# Reading an antibody interface on a Fodinibius protein, side chain by side chain

The target is the TLP18.3, Psb32 and MOLO-1 founding protein of phosphatase from Fodinibius, or possibly one domain of it: MATQELLTEEEEQQIIAAINKTEQKTTGEVRVHIQKQCNGNALEHAARIFHDLGMDATKRKNGVLIYIAFEDHKAAVYAGKGIDKQVQEGYWNDVLNILLTHFKKDEFAKGIQEAISEVAGKLAELYPYEHDDIDELTNEISYQDN

The starting binder is an antibody Fv with a heavy and a light chain: VH: QVQLQESGPGLVKPSETLSLTCTVSGFSIDDYYWHWVRQAPGKGLEWLGVIFDDGSTSYNTPFTSRLTISVDTSKNQFSLKLSSVTAADTAVYYCARQGDKFRFHWGQGTLVTVSS VL: EIVLTQSPDFQSVTPKEKVTITCRASQSLIGSLHWYQQKPDQSPKLLIKHAASLQSGIPSRFSGSGSGTDFTLTINSLEAEDAATYYCQQDYNGPKTFGQGTKLEIK

Co-folded model of the target and the binder:
């Protein structure tokens, strides 16, 4: 009860399913962060969270963070430098507008899911998932051989 | 082949500084984030902290006053210093590379015992 | 700080049985909950990412589910090699934290 802020359990499960579906299609990463209030600029706050979580610590720098401060009606989309260089100017504003358009209708979960779907499509186009991720498999084999 | 190898003294006296080094092979230390995690005997895993590619760090709250993580790029190594140790700091210490999708690639671990 | 509480602490199981391990978080994680396996004298091995994504090379008998604060790791038909300690881990916000672990032993 104390944690029922923005999303029902069903809505949260749908968002998790969307993140996991993205995981199957791309080497990129999508994360969602939700909090009540943002003290200051939403994009700067998103950038700090992105860095603190280590989302830019990948070879391709292709992570995307969807950030929401719902009581302040603020949102931001923050992306790693790798994917940012690969998209056209204004792309992240287009993703942000998906969120904001739905938020005006009190459709927070739907806005988040559509933003994830848009980013997932772009990530799958630019960073398609390979069947065998040699970096992951090689490290697992190396531990076992020792 | 070993890609991460912890090294340092296996025995440290109380109140002294525990010092460990992780030697990295096959990866440039500048390209990733590097973590320390420990596990006391019979206990669970405890994340200590991370050093980022710009040299900044983030430490687990109980360790902010005692922990220093640093990098030596010329040796492709990163290090842990934990000051003012007690018996509670006896643990297996792991270094780890943060890889794609936040997956940790762990070293083999080294036991450090804090005892008189 | 986000606290993860696993249940049970210990379970003795017969091969071929279904095993369920739970992890409860002190706040909603929105899928930033991961499962590790650690065998004696080995480093941890990632099994499940984002609550439900099975990692490459992990047998299909392992599965993960859950949302909000309640997450589950399931082993549908236990094999002898699955004797290990299992940890949940979060990296949603703040310091990364692990659950206290669940030790599985074979009867």
């Amino acid at each position: 009860m104390a944690t029922q802020e923005l999303l029902t359990e069903e809505e949260e499960q749908q968002i998790i399913a969307a993140i996991n579906k993205t995981e199957q299609k791309t080497t990129g990463e999508v994360r969602v962060h939700i909090q009540k209030q943002c003290n200051g600029n939403a994009l700067e706050h998103a950038a700090r969270i992105f860095h603190d979580l280590g989302m830019d610590a990948t070879k391709r720098k292709n992570g995307v963070l969807i950030y929401i401060a719902f009581e302040d009606h603020k949102a931001a989309v923050y992306a790693g430098k790798g994917i940012d260089k690969q998209v056209q100017e204004g792309y992240w504003n287009d993703v942000l507008n998906i969120l904001l358009t739905h938020f005006k209708k009190d459709e927070f979960a739907k806005g988040i899911q559509e933003a994830i779907s848009e980013v997932a499509g772009k990530l799958a186009e630019l960073y398609p998932y390979e069947h065998d991720d040699i970096d992951e498999l090689t490290n697992e084999i190396s531990y076992q051989d020792n | 082949q070993v890609q991460l190898q912890e090294s340092g003294p296996g025995l440290v006296k109380p109140s002294e500084t525990l010092s460990l080094t992780c030697t990295v092979s096959g990866f440039s230390i500048d390209d990733y984030y590097w973590h320390w995690v420990r596990q006391a005997p019979g206990k669970g895993l405890e994340w200590l902290g991370v050093i980022f590619d710009d040299g900044s760090t983030s430490y687990n709250t109980p360790f902010t006053s005692r922990l220093t993580i640093s990098v030596d790029t010329s040796k492709n190594q990163f290090s842990l210093k934990l000051s003012s140790v007690t018996a509670a700091d006896t643990a297996v210490y792991y270094c780890a590379r943060q890889g794609d999708k936040f997956r940790f690639h762990w070293g083999q671990g080294t036991l450090v015992t804090v005892s008189s | 700080e986000i606290v993860l509480t696993q249940s049970p602490d210990f379970q003795s199981v017969t091969p071929k049985e279904k095993v369920t391990i739970t992890c409860r978080a002190s706040q909603s994680l929105i899928g930033s909950l991961h499962w590790y396996q650690q065998k004696p004298d080995q480093s941890p091995k990632l099994l499940i990412k984002h609550a439900a994504s099975l990692q490459s090379g992990i047998p299909s008998r392992f599965s993960g589910s859950g949302s909000g604060t309640d997450f589950t790791l399931t082993i549908n038909s236990l094999e002898a090699e699955d004797a290990a300690t299992y940890y949940c881990q979060q990296d949603y916000n703040g310091p990364k934290t692990f659950g206290q672990g669940t030790k599985l032993e074979i009867k």

The site combines charged target residues, including E23, E29, R31, R60, D135 and E136, with nonpolar ones such as I19 and I34, and takes in the stretch from H51 to A57. Numbering runs sequentially along each chain. The structures and binding effects described here are all computed, and none has been measured.

## 1. Heavy G99R + heavy R103F

Problem: What happens when CDR-H3 gains an arginine in one place and trades another for phenylalanine?

Solution: The mutant ranks lower than the start and is dropped. Originally, heavy G99 grazes target A57 and T58, while heavy R103 forms salt bridges with target E136 and E140. Phenylalanine cannot pair with those acids, but the mutant has no reliable pose, and either replacement could be responsible.

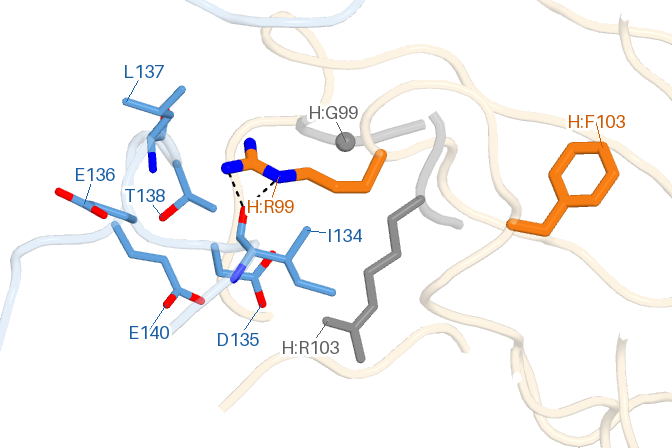
Heavy G99R + heavy R103F near target D135, E136 and E140, with old side chains gray, new ones orange and target residues blue. The close-ups each come from a single predicted structure, whose polar contacts are dashed; the text follows the consensus of the predictions, so the two can differ.

## 2. Light I30T

Problem: How does a smaller, more polar side chain fare in CDR-L1?

Solution: It is predicted to bind more weakly, so isoleucine stays. Light I30 rests against target I34. Threonine probably offers that neighbor too little nonpolar surface, though the new complex is too uncertain to confirm this.

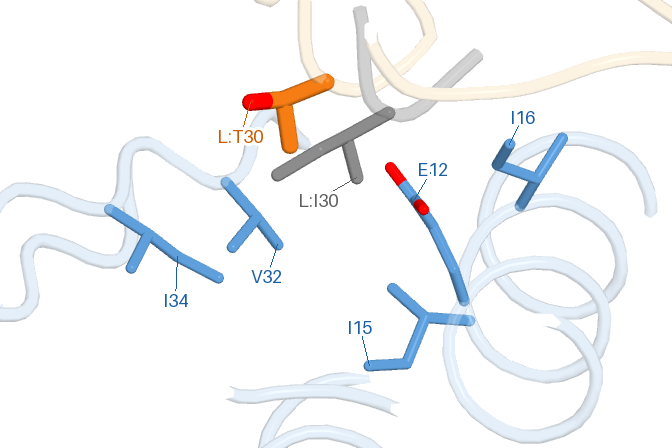
Light I30T beside target I16, V32 and I34.

## 3. Light Y92E

Problem: What does exchanging a CDR-L3 ring for an acid do?

Solution: This mutant comes out behind in the prediction and is set aside. Light Y92 lies against target H33 and hydrogen bonds to the backbone of target I34. Glutamate's contacts cannot be assigned with confidence, but it plausibly lacks the flat face and reach to do both jobs.

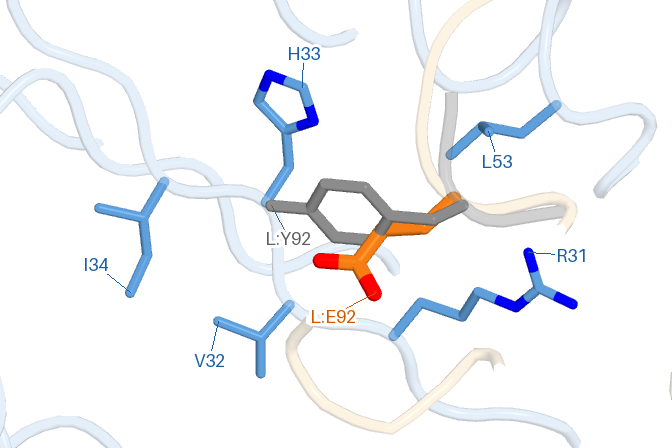
Light Y92E with target R31, H33 and I34.

## 4. Heavy F102Y

Problem: Does adding a hydroxyl to this CDR-H3 ring matter?

Solution: Tyrosine is predicted to bind worse, leaving the start as the best design so far. Heavy F102 nestles among target E29, R31, G54 and M55. The hydroxyl may be hard to accommodate there, although no dependable pose is available to check.

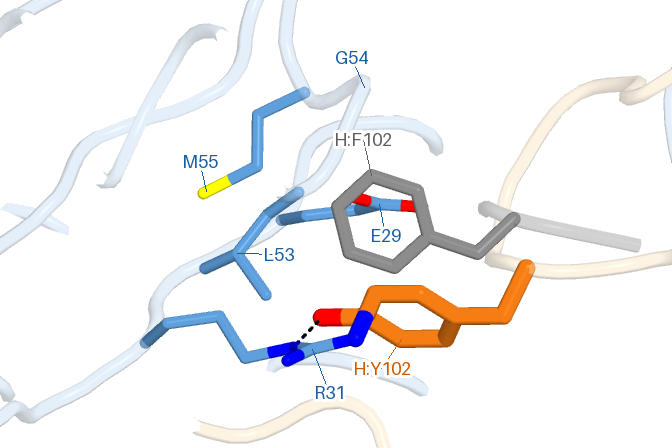
Heavy F102Y among target E29, R31, G54 and M55.

## 5. Heavy F102Q

Problem: What about glutamine at the same position?

Solution: The mutant ranks higher and becomes the best design so far. In place of the ring's contacts, heavy Q102 hydrogen bonds to target E29 and leans on target L53. A flexible amide may suit this partly charged patch better than either ring. Elsewhere, heavy D31 gains a salt bridge to target K59 as heavy Y32 loses touch with that lysine.

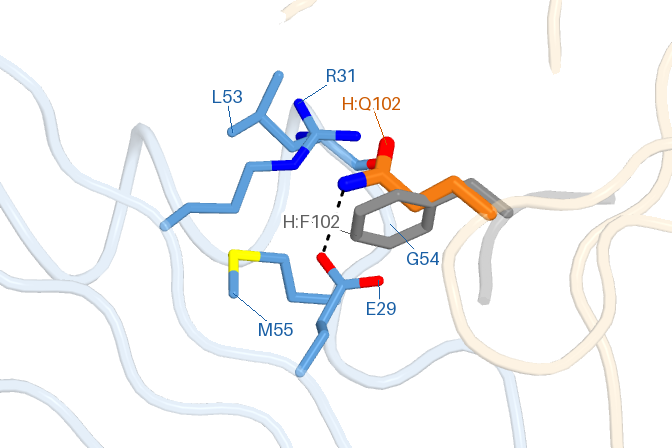
Heavy F102Q with target E29, R31 and L53.

## 6. Heavy G99V

Problem: How does the design respond to valine in place of the CDR-H3 glycine?

Solution: It is predicted to bind far worse, and glycine is retained. Heavy G99 only brushes target A57, T58 and D135, and the mutant cannot be placed reliably. Since the mutant containing heavy G99R also fell behind, the loop may need glycine's small size or backbone freedom.

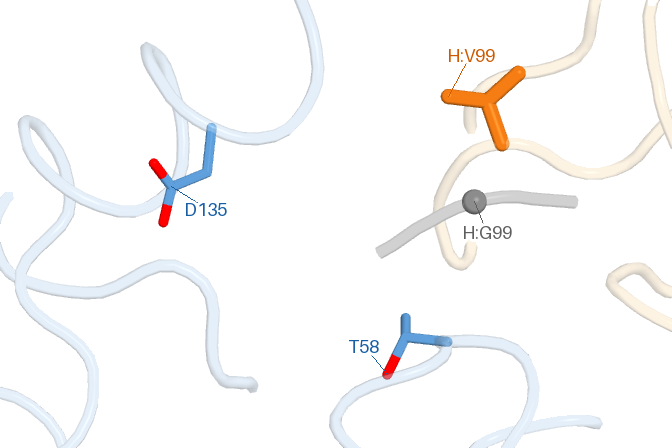
Heavy G99V near target T58 and D135.

## 7. Light D91S

Problem: What follows from removing a negative charge in CDR-L3?

Solution: The mutant is inferior by the score, so aspartate remains. Light D91 holds target R31 through a salt bridge and a backbone hydrogen bond, whereas serine scarcely reaches it. Heavy-chain salt bridges to target D135 and E136 also disappear, so the cost may extend beyond the local charge pair.

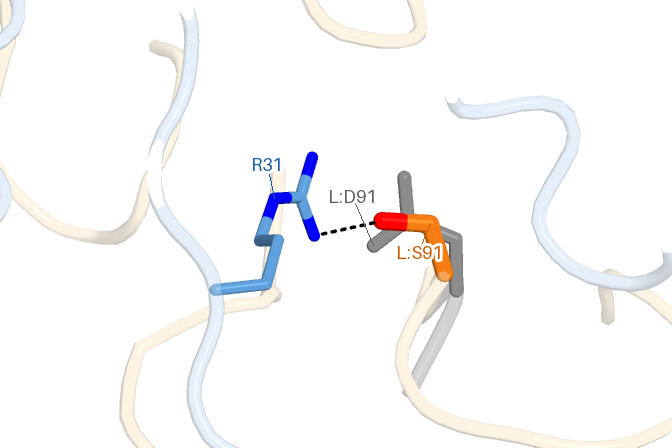
Light D91S beside target R31.

## 8. Heavy Y33V

Problem: What if a CDR-H1 tyrosine shrinks to valine?

Solution: The mutant is predicted to bind far more tightly and is carried forward. Heavy Y33 covers target G54, D56 and A57 and hydrogen bonds to the D56 backbone, while valine merely skims G54 and A57. Those losses do not explain the gain. Removing the ring may let CDR-H2 settle, since heavy F52 now meets target G54 and heavy D53 meets target A57.

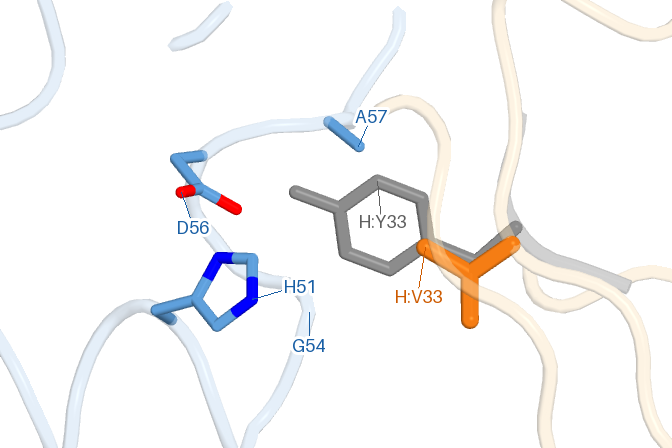
Heavy Y33V with target G54, D56 and A57.

## 9. Light K49I + light G94L

Problem: How do nonpolar replacements in the framework and CDR-L3 fare together?

Solution: The pair comes out ahead in the prediction, and both join the best design so far. In the framework, light K49 had a salt bridge to target E23, which isoleucine only grazes. Light L94 presses against target D52, where glycine made little contact. Heavy K101 gains a salt bridge to target E136, while heavy Q102 loses its hydrogen bonds to target E29 and L53. Neither replacement can be credited alone.

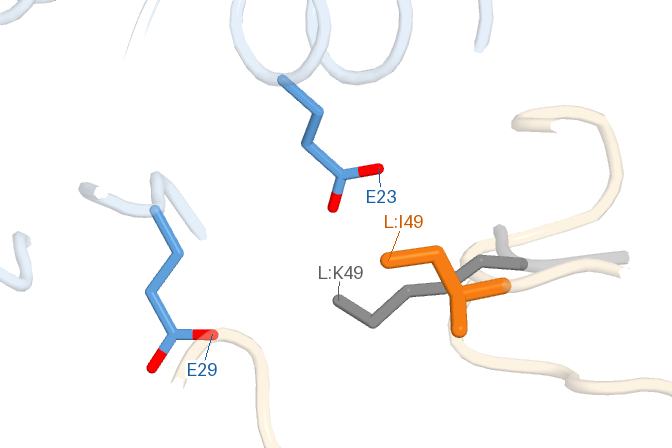
Light K49I near target E23 and E29.

## 10. Heavy F52R

Problem: What does arginine do in place of the CDR-H2 phenylalanine?

Solution: It ranks about the same and is not adopted. Both side chains lie against target H51 and D52, and arginine adds hydrogen bonds to their backbones. The cost of drawing a charged group out of water may offset those bonds.

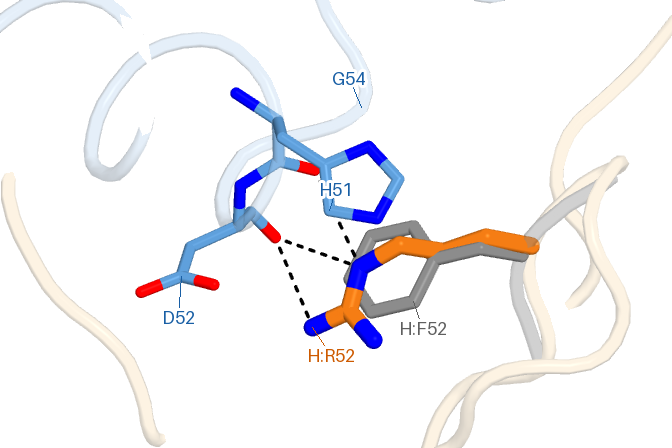
Heavy F52R with target H51, D52 and G54.

## 11. Light G31A

Problem: Does an extra methyl group in CDR-L1 make a difference?

Solution: Predicted binding hardly moves, so glycine stays. Alanine contacts target I16 and I19, where glycine only skirts I16. However, heavy F27 parts from target I134 and heavy H105 loses its hydrogen bond to target D135, so gains and losses may cancel.

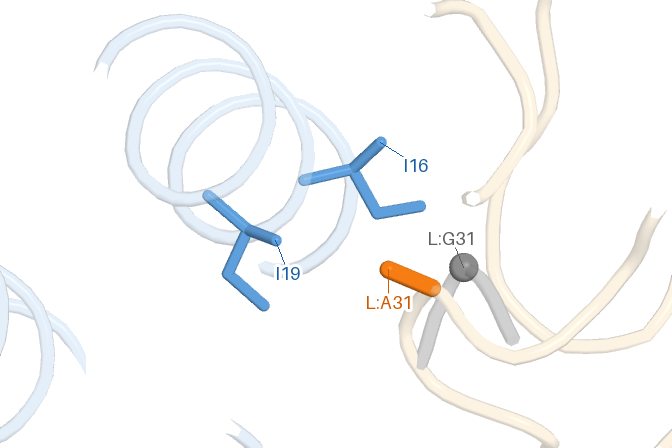
Light G31A beside target I16 and I19.

## 12. Heavy Q102Y + light N93D

Problem: What comes of pairing a CDR-H3 tyrosine with a CDR-L3 aspartate?

Solution: The mutant ranks far lower, and neither replacement is kept. Heavy Y102 contacts and hydrogen bonds to target E29 and R31, which glutamine by now only brushes. Light D93 loses asparagine's faint contact with target H33. Heavy K101, R103 and H105 lose bonds to target D135 or E136, which may outweigh the ring's gains. Tyrosine also fell behind in mutant 4, but here its effect cannot be separated from the aspartate's.

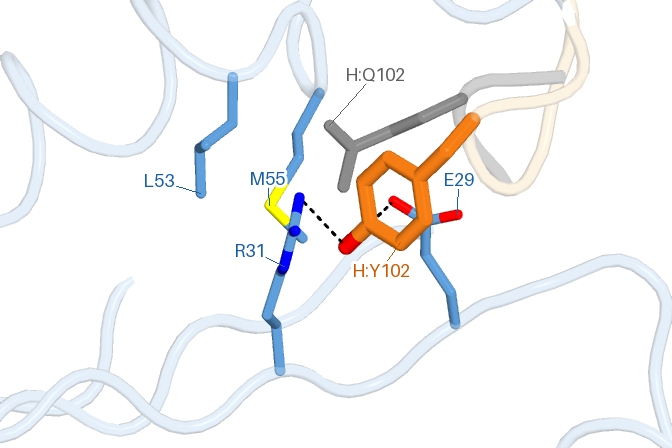
Heavy Q102Y among target E29, R31, L53 and M55.

## 13. Heavy V33I + heavy F52Y

Problem: What if side chains in CDR-H1 and CDR-H2 each grow a little?

Solution: The prediction is roughly level, and the best design so far stands. Heavy I33 meets target A57 more fully than valine does. Heavy Y52 adds a hydrogen bond to the backbone of target D52 but gives up phenylalanine's contact with target H51. Heavy S56 also loses its bond to that histidine, suggesting an even trade overall.

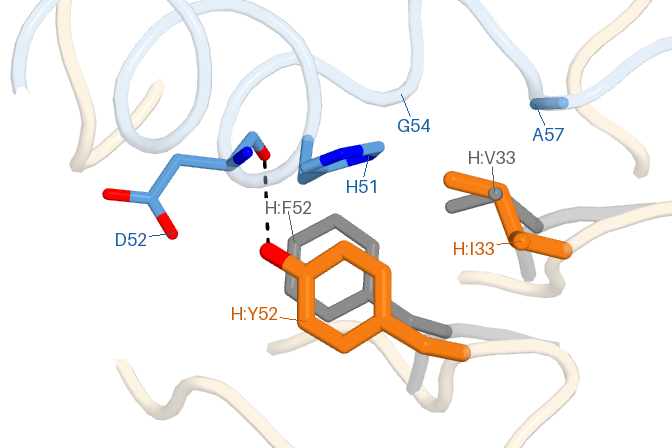
Heavy V33I + heavy F52Y with target H51, D52, G54 and A57.

## 14. Light I30M

Problem: How does a longer nonpolar side chain fare in CDR-L1?

Solution: Methionine is about equal by the score and is not carried forward. It keeps isoleucine's contacts with target T3, V32 and I34 and adds target L7 and E12. Taken with the threonine result, this suggests that nonpolar character matters more here than reach.

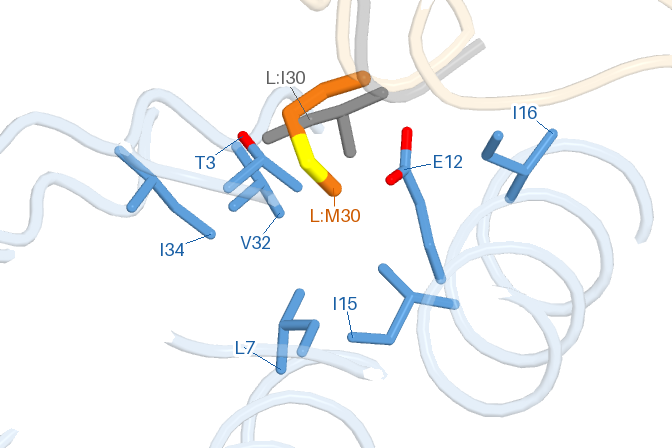
Light I30M among target T3, L7, E12, V32 and I34.

## What the predictions favor

The overall best design carries heavy Y33V + heavy F102Q + light K49I + light G94L. It has a confidently modelled interface and is predicted to bind far better than the start.

Its sequence: VH: QVQLQESGPGLVKPSETLSLTCTVSGFSIDDYVWHWVRQAPGKGLEWLGVIFDDGSTSYNTPFTSRLTISVDTSKNQFSLKLSSVTAADTAVYYCARQGDKQRFHWGQGTLVTVSS VL: EIVLTQSPDFQSVTPKEKVTITCRASQSLIGSLHWYQQKPDQSPKLLIIHAASLQSGIPSRFSGSGSGTDFTLTINSLEAEDAATYYCQQDYNLPKTFGQGTKLEIK

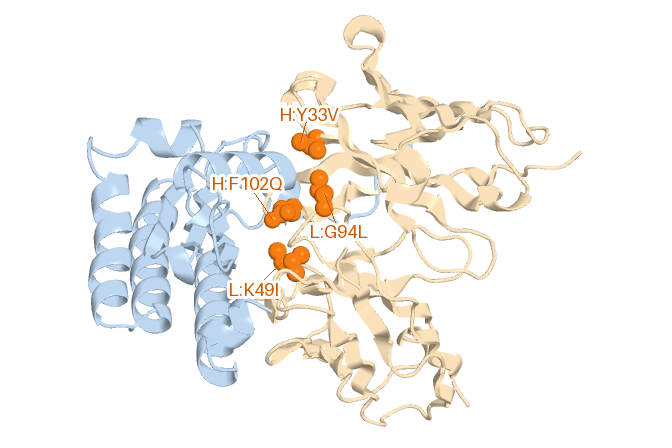
The whole final complex, with the target pale blue, the binder pale orange and side chains that differ from the start as orange spheres.

The predictions favor a CDR-H3 that complements the target's charges. Heavy R97, K101 and R103 pair with target D135 or E136, and heavy D100 pairs with target R60. On the light chain, they favor a sizable nonpolar residue at 30 against target V32 and I34, and tyrosine at 92 against target H33. Aspartate is preferred to serine at light 91, although its salt bridge is absent from the final model. Light I49 and L94 are supported only as a pair.

The preferred heavy chain also has a compact aliphatic residue at 33, glycine at 99 and glutamine at 102, while position 52 tolerates several large side chains. The predictions argue against bulk at heavy 99, tyrosine at heavy 33 and rings at heavy 102. They also caution against adding contacts for their own sake, since a local gain often comes with a loss elsewhere.